# Nanobody mutations at the surface of a DUF4442 domain protein

A glutamate stands out on an otherwise largely hydrophobic helix of the target, a DUF4442 domain-containing protein from a Gemmatimonadota bacterium. The binder is a nanobody that covers this helix and the neighbouring strands. All structures and outcomes here are model predictions, and none has been checked by experiment.

Target sequence: MTLEPGHVKVQLRERRSIRNHLQSIHAIALANLGELTTGLALVGALPESIRGILVGLNVSYTKKARGTIESEAMCTIPEVYEPMDYRVDAKIRDSSGDIVAEVHAHWRLGPVPEKKNTK

Starting nanobody: EVQLVESGGGLVQPGGSLRLSCAASGVTSDDNLMGWFRQAPGKGREFVATHDIGIPDGRTNYADSVKGRFTISRDNAGNSVYLQMNSLRAEDTAVYYCLFRERRPGGIIIEYYYWGQGTQVTVSS

Structure prediction before any mutation:
């Protein structure tokens, strides 16, 4: 199924190397998954003339993450004429559909400095 | 600066296979991610797959629509990325764009994204 621009789903399968001492997926792996998902959603939707800097990441954990999990992010980029703050969110769910984590990625968007106008 | 050249697109019948390549030049950082987005006519860019050499676990990620059929890989030098596309379907028809992300310090870590010019994949009887 084809997703719209700014809409990304990424799956992560539980593995021993990312499992914590409580027999669930490590919190850092969930944060990394959410950061990646929100970043891909943003960059897929941004015009090439606009760049972003990740300035913050907030993660809230609501359920032990086990098995295959899926991170989903959606964003709709406004027109960017000058530097602005923008938040992209991801929800990470287990196979039961329950949210295991929520990720808020805080970006600073702005026009790309002029670097190539010649030859 | 980073420049990307895609190749390997073409016309193929449903069920067939293609292998896309993307070569990066001008790379200045070892901490990079490469991947693929695709764009069908009249639609926006859709995420396909990524390979991040900076992440030991979770190095590869795939969109649900291609999981199990597409495999992303890189050469040992990490300046080229490949997308093996098997069991192709009509809905895979699109221009496929190579994506390159690198991180550079600039007060905080700044992410730079680069796009290739695209390679056409057409799946048709």
């Amino acid at each position: 199924m084809t997703l719209e621009p700014g809409h990304v789903k990424v799956q992560l399968r539980e593995r021993r190397s990312i499992r914590n001492h409580l027999q669930s997926i490590h919190a850092i792996a969930l944060a990394n998954l959410g950061e990646l998902t929100t970043g891909l959603a943003l960059v897929g939707a941004l015009p090439e003339s606009i760049r972003g800097i990740l300035v913050g990441l907030n993660v809230s954990y609501t359920k032990k993450a086990r098995g295959t999990i899926e991170s989903e992010a959606m964003c709709t980029i406004p027109e960017v004429y000058e530097p602005m703050d923008y938040r992209v969110d991801a929800k990470i769910r287990d196979s039961s559909g329950d949210i295991v984590a929520e990720v808020h990625a805080h970006w600073r968007l702005g026009p790309v400095p002029e670097k190539k106008n010649t030859k | 600066e980073v420049q990307l050249v895609e190749s390997g697109g073409g016309l193929v019948q449903p069920g067939g296979s293609l292998r896309l390549s993307c070569a990066a030049s001008g790379v200045t950082s070892d901490d990079n991610l490469m991947g693929w987005f695709r764009q069908a006519p009249g639609k926006g860019r859709e995420f396909v797959a990524t390979h991040d050499i900076g992440i030991p676990d979770g190095r590869t990620n795939y969109a649900d629509s291609v999981k199990g059929r597409f495999t992303i890989s890189r050469d040992n030098a990490g300046n080229s990325v490949y997308l093996q596309m098997n069991s192709l379907r009509a809905e895979d028809t699109a221009v496929y764009y190579c994506l390159f992300r690198e991180r550079r310090p600039g007060g905080i870590i700044i992410e730079y994204y680069y796009w290739g010019q695209g390679t056409q994949v057409t799946v048709s009887s």

Numbering runs sequentially along each chain rather than by an antibody scheme. Initially, the binder's Arg103 in CDR3 forms a salt bridge with that glutamate, Glu35, while framework Phe37 and Phe47 rest on target Leu40. Each round mutates the best design so far, the incumbent, and is judged against it.

## Round 1: G107R

G107R is predicted to be deleterious. Gly107 in CDR3 has no persistent target contact, yet the arginine variant cannot be placed reliably. Contacts do not explain this, although the loop may need glycine's flexibility.

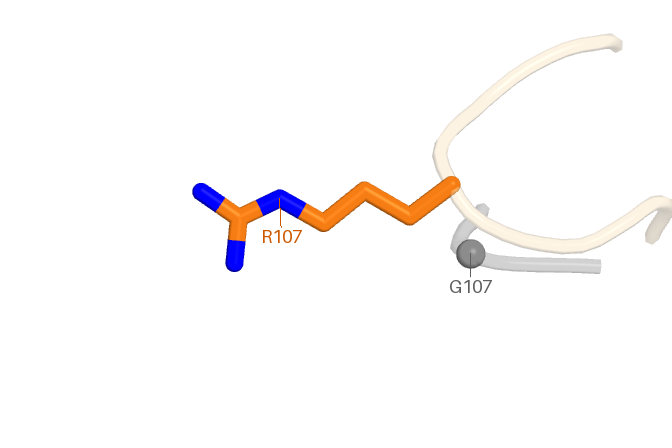
G107R is overlaid on the earlier pose, with the old side chain gray, the new one orange and no target residue (blue in these close-ups) near enough to draw. These views use one predicted model apiece and draw its polar contacts as dashes; only those that persist from model to model count as bonds in the text.

## Round 2: L99G

With L99G, the modelled interface deteriorates sharply. Leu99 in CDR3 only grazes target Leu40, but removing its side chain leaves the binding mode uncertain. It may support the loop or the surrounding hydrophobic face.

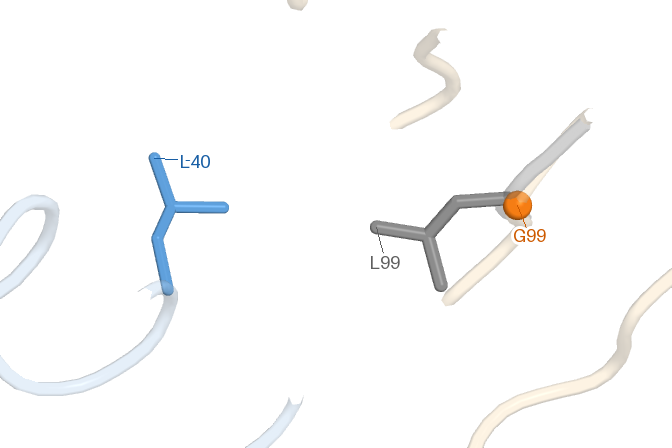
L99G is overlaid on the earlier pose beside target Leu40.

## Round 3: L33Y + R103Y + E111Y + Y113E

This combination is predicted to be strongly deleterious, and no dependable pose emerges. It removes an acid, Glu111, from near target Glu35, but also replaces the salt-bridging Arg103 and the CDR1 leucine lying against target Leu36. At 113, a charge replaces a ring that covered target Val43, plausibly a poor match.

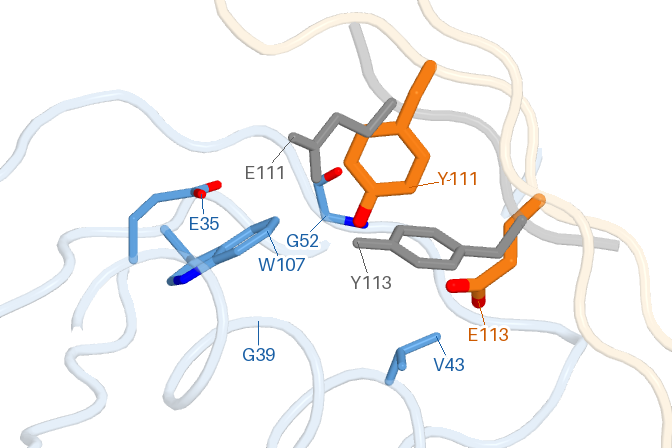
E111Y and Y113E are overlaid on the earlier pose near target Glu35, Val43 and Trp107.

## Round 4: D30S + R101A + I108G + Y113H

The modelled interface improves greatly, and this variant becomes the incumbent. Position 30 in CDR1 stays out of contact, Ala101 gives up arginine's marginal contact with target Glu35, and Gly108, like the isoleucine before it, only skims the target. His113 keeps the packing on target Val43.

Elsewhere, binder Ile109 gains a backbone hydrogen bond to Glu35, and Glu111 no longer sits near that like charge. Binder Ile110 meets target Gly39, and framework Asp64 pairs with target Lys9. Smaller side chains may let CDR3 settle better, but no single mutation can be credited.

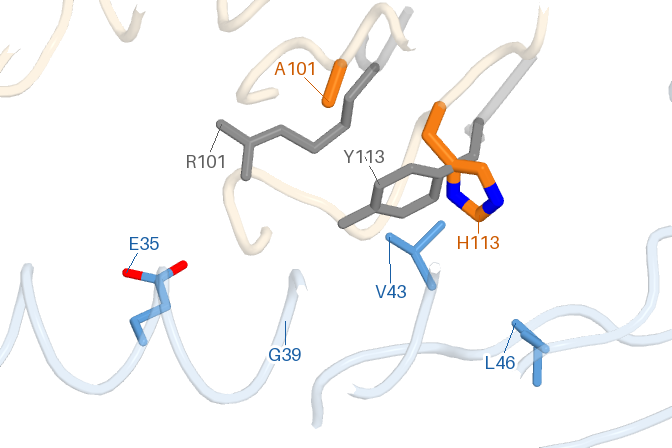
Y113H and R101A appear with target Glu35, Gly39, Val43 and Leu46.

## Round 5: R104E + I110Q + H113L + Y114Q

A large deterioration is predicted for these CDR3 mutations. Ile110 had packed against target Gly39, Leu40 and Val43, whereas glutamine only brushes the Gly52–Leu54 strand. Leu113 loses Val43, and positions 104 and 114 offer little contact before or after. The pose shifts and the Lys9 salt bridge breaks, with lost hydrophobic packing a likely contributor.

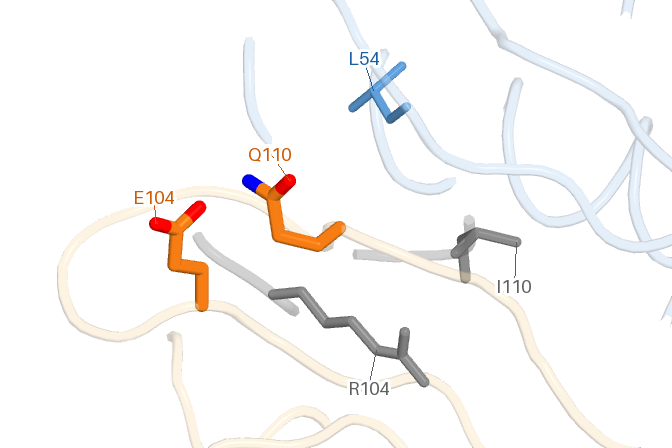
I110Q and R104E are shown with target Leu54, the earlier binder superposed on the new pose.

## Round 6: I109L + E111G

This pair is predicted to be beneficial and is carried forward. Position 109 leaves target Glu35 to pack along the strand at Leu54, Val55 and Gly56. Gly111 gives up glutamate's packing on target Ile53 and Trp107.

In the shifted pose, binder Arg104 lies against Ile53 and hydrogen-bonds to the Leu54 backbone, while framework Asn61 reaches target Leu36. Binder Ile110 leaves Gly39 and Leu40, and its backbone now bonds to Glu35 and Leu54. Closer engagement of the strand appears to outweigh the losses, including the Lys9 salt bridge.

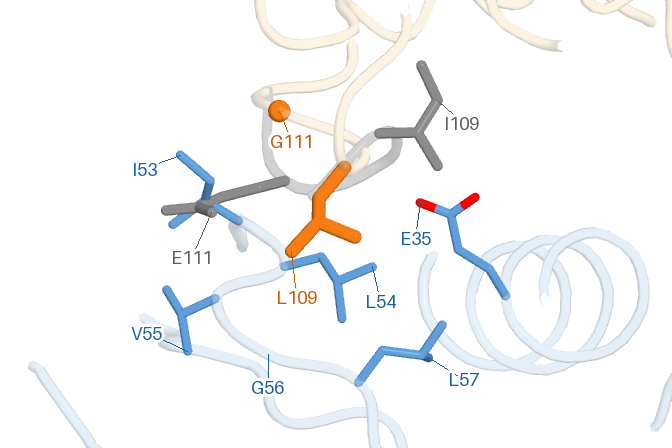
I109L and E111G are shown with target Glu35 and Ile53–Leu57, the earlier binder superposed on the new pose.

## Round 7: H113N

H113N alone is predicted to be strongly deleterious. Histidine packs on target Val43 and Arg51, while asparagine retains only a light touch on Arg51. Binder Leu109 also slips from Leu54 toward Glu35, which Ile110 releases. The ring seems to fill a space that the smaller amide cannot.

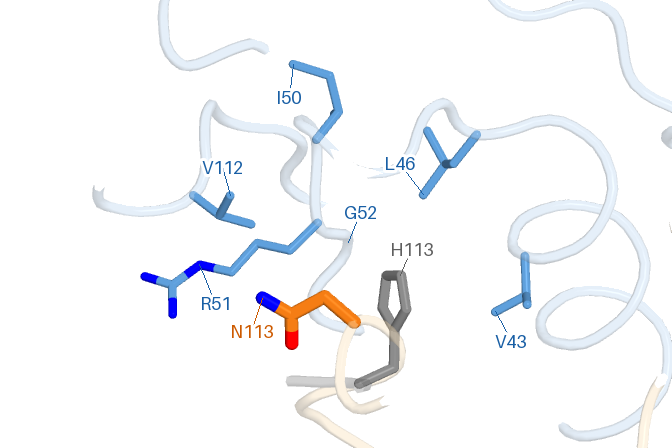
H113N appears among target Val43, Leu46, Arg51 and Gly52.

## Round 8: R59K + G111K

The modelled interface deteriorates markedly. Position 59 in CDR2 has no lasting contact with either side chain, and Lys111 loses glycine's slight contact with target Gly52 and Ile53. Binder Tyr112 leaves Ile53, and framework Lys67 loses its hydrogen bond to target Gln11. A long side chain at 111 may hold the loop off the strand.

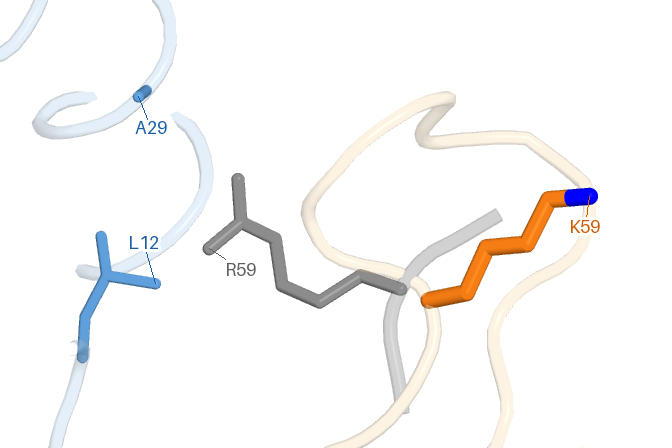
R59K is shown near target Leu12 and Ala29.

## Round 9: R59I + L109F

These mutations are predicted to be highly deleterious. Ile59 gains packing on target Leu12, but Phe109 trades leucine's contacts with Val55 and Gly56 for Glu35, keeping Leu54. Binder Ile110 loses its backbone bond to Leu54 and Tyr112 leaves Ile53, suggesting that the added packing cannot repay a disturbed strand contact.

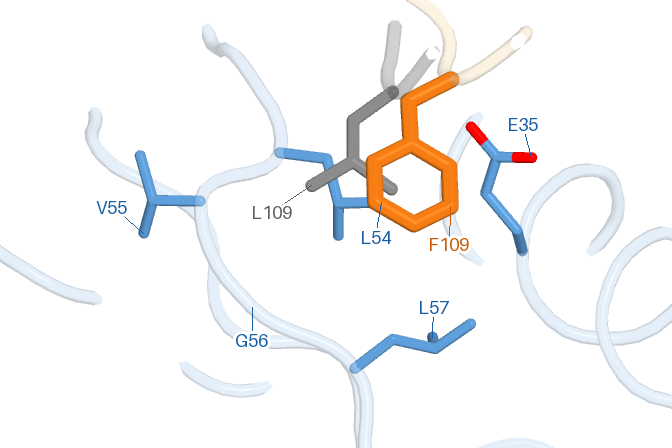
L109F appears with target Glu35 and Leu54–Leu57.

## Round 10: G111T

G111T causes a large deterioration of the modelled interface. Threonine skims target Gly52 and Ile53 much as glycine does, but binder Arg104 loses Ile53 and Leu54, and Asn61 loses Leu36. This single mutation suggests that the loop needs glycine's small size or backbone freedom here.

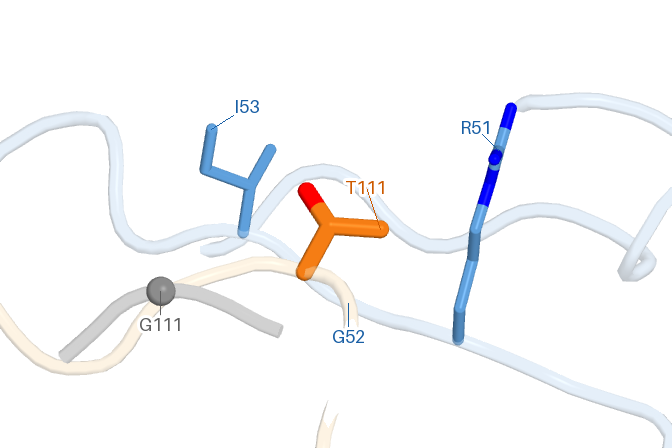
G111T is shown with target Arg51–Ile53, the earlier binder superposed on the new pose.

## Round 11: R103Y + R104L + L109W + H113T

The set is predicted to be strongly deleterious. Tyr103 cannot reproduce the salt bridge to target Glu35, and Leu104 loses arginine's hold on the strand. Trp109 keeps only Leu54, Thr113 scarcely reaches Val43, and binder Ile110 detaches from Glu35. The blame cannot be apportioned among so many losses.

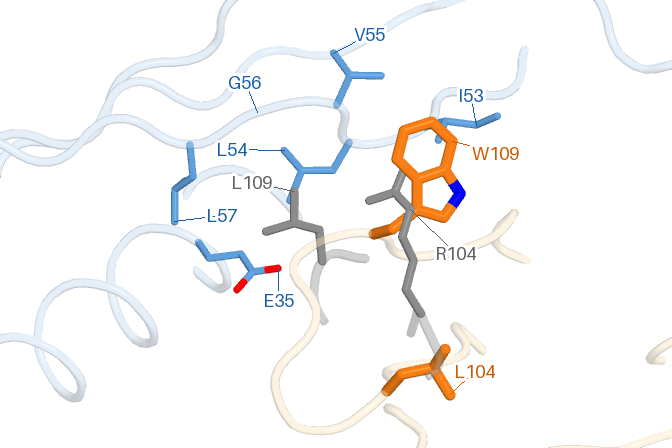
L109W and R104L appear with target Glu35 and Ile53–Leu57.

## Round 12: L109N + H113Y

Here the modelled interface deteriorates. Tyr113 keeps target Val43 and exchanges Arg51 for Trp107, but polar Asn109 abandons the strand and merely grazes Glu35. Binder Arg104 and Ile110 both lose their hydrogen bonds to Leu54, consistent with leucine helping to seat the loop.

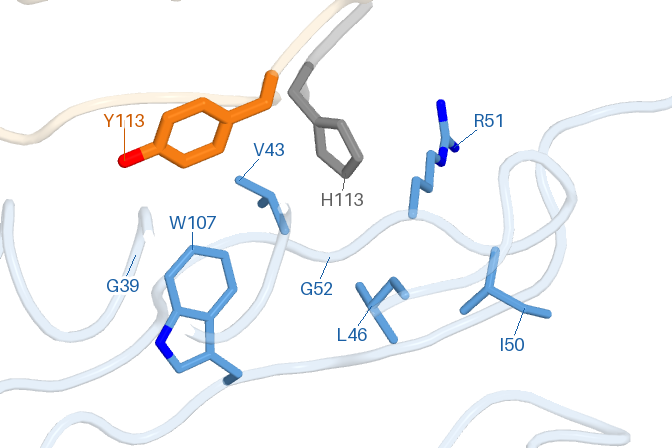
H113Y is shown among target Val43, Leu46, Arg51 and Trp107.

## Round 13: L33N + T50D + I55Q + L99F

This combination is predicted to be severely deleterious, leaving the complex poorly defined. The binder's Leu33, Thr50, Ile55 and Leu99 had met target Leu36, Leu40, Asn32 and Val43, respectively, the first only lightly. Polar groups, particularly an aspartate facing Leu40, probably suit this helix poorly, and phenylalanine may crowd it.

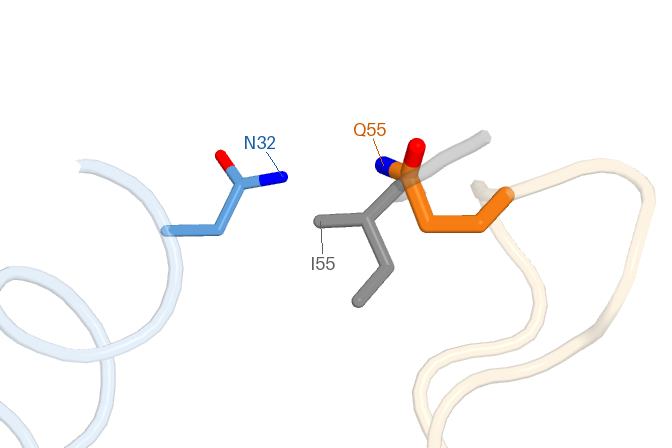
I55Q is overlaid on the earlier pose beside target Asn32.

## Round 14: L33W + T50L + R103H + I110Y

The predicted effect is strongly deleterious, with no reliable docking geometry. Larger side chains replace binder Leu33 and Thr50 opposite target Leu36 and Leu40, and Ile110 between Glu35 and Leu54. Histidine is shorter than Arg103 and mostly uncharged, so both crowding and loss of the salt bridge are plausible causes.

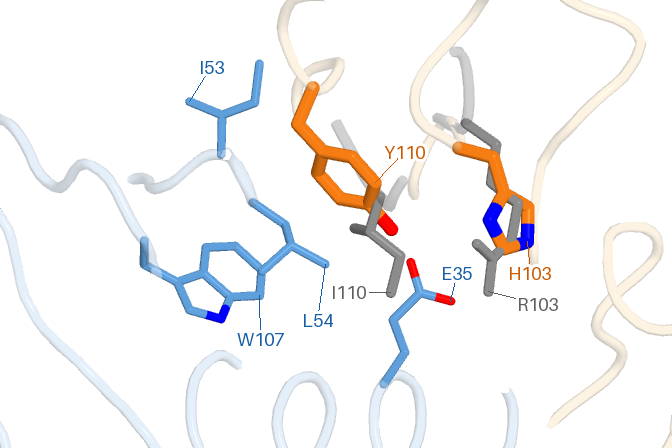
I110Y and R103H are overlaid on the earlier pose near target Glu35, Ile53, Leu54 and Trp107.

## Round 15: I110V + Y112F

Although conservative, this pair is predicted to be deleterious. Val110 keeps the backbone bond to target Leu54 but loses isoleucine's packing and hydrogen bond at Glu35. Position 112 moves from target Arg51 and Ile53 to Val43 and Trp107, adding a backbone bond to Gly52. Binder Leu109 picks up Glu35, but these gains apparently do not compensate.

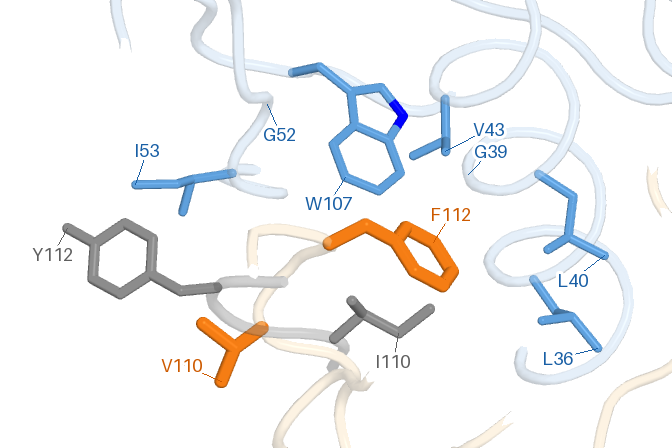
Y112F and I110V are shown with target Val43, Gly52, Ile53 and Trp107, the earlier binder superposed on the new pose.

## Round 16: G58V

The modelled interface improves with G58V, which joins the incumbent. Gly58 in CDR2 had no stable contact, whereas valine packs against Asn32, Leu33 and Leu36 of the target helix. Neighbouring binder Asp57 gains hydrogen bonds to target Arg15 and Asn32 and packs on Ala29. A compact hydrophobic side chain seems to fill unused space and steady the loop.

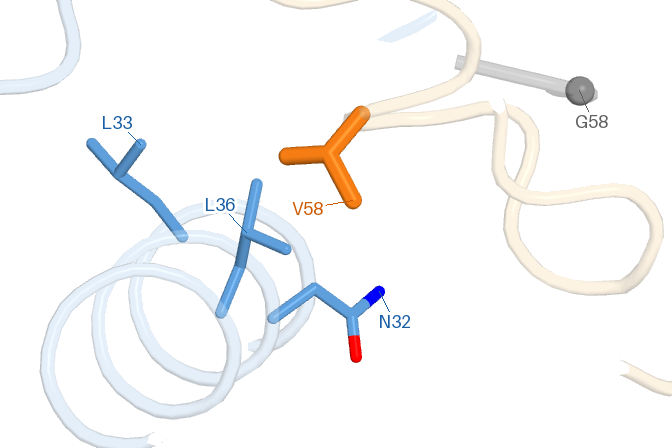
G58V is shown with target Asn32, Leu33 and Leu36, the earlier binder superposed on the new pose.

## Round 17: L109Y + H113I

A strongly deleterious effect is predicted. Tyr109 extends leucine's packing on target Leu54 and Val55 to Gly56 and Leu57, and Ile113 still covers Val43. The contacts do not account for this result.

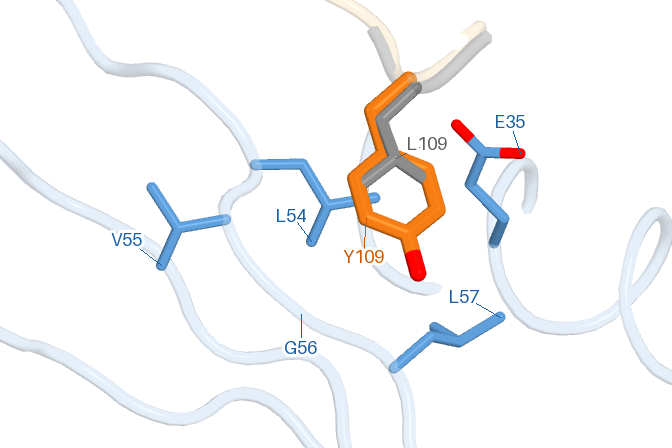
L109Y appears with target Glu35 and Leu54–Leu57.

## Round 18: G108I + L109T

This pair is predicted to be deleterious. Ile108 reaches target Leu57, where glycine only brushed Glu35. Thr109, however, exchanges leucine's packing on Leu54 and Val55 for faint contacts with Glu35 and Leu54, which may outweigh that gain.

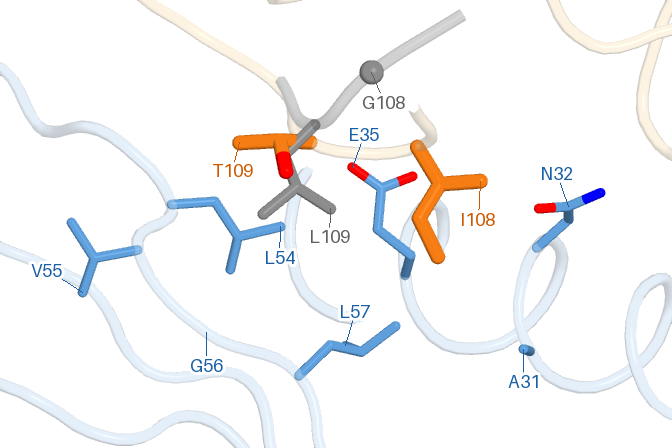
L109T and G108I appear with target Asn32, Glu35 and Leu54–Leu57.

## The final design

The best design is the round 16 variant, carrying D30S + G58V + R101A + I108G + I109L + E111G + Y113H. Its interface is modelled with confidence and is predicted to be far better than the starting one.

Final nanobody: EVQLVESGGGLVQPGGSLRLSCAASGVTSSDNLMGWFRQAPGKGREFVATHDIGIPDVRTNYADSVKGRFTISRDNAGNSVYLQMNSLRAEDTAVYYCLFAERRPGGGLIGYHYWGQGTQVTVSS

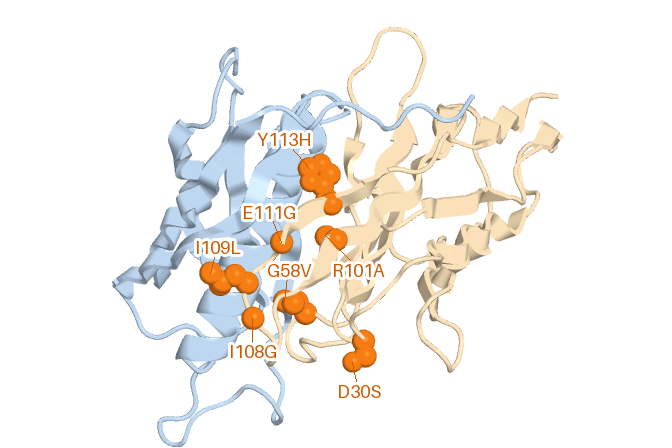
The final complex has the target in pale blue, the binder in pale orange and the side chains that differ from the start as orange spheres.

## What the predictions favor

On the target helix, the predictions favor hydrophobic cover. Binder Phe37, Phe47 and Thr50 meet Leu40, Leu33 and Val58 meet Leu36, and Leu99, His113 and Trp115 surround Val43. Single mutations support valine over glycine at 58, leucine over glycine at 99 and histidine over asparagine at 113.

At target Glu35, the favored partners are a positive side chain at 103 and the backbone of Ile110. Along the Arg51–Val55 strand, the models favor Arg104, Leu109, Ile110 and Tyr112, combining packing with hydrogen bonds to the Leu54 backbone, although these positions were only varied alongside others.

The predictions argue against replacing the CDR3 glycines at 107 and 111, against aromatic or polar residues at 109, and against polar or bulkier replacements at 33 and 50, the latter two lessons resting on combined mutations. Extra packing is not favored when it comes with the loss of CDR3's hydrogen bonds to the strand.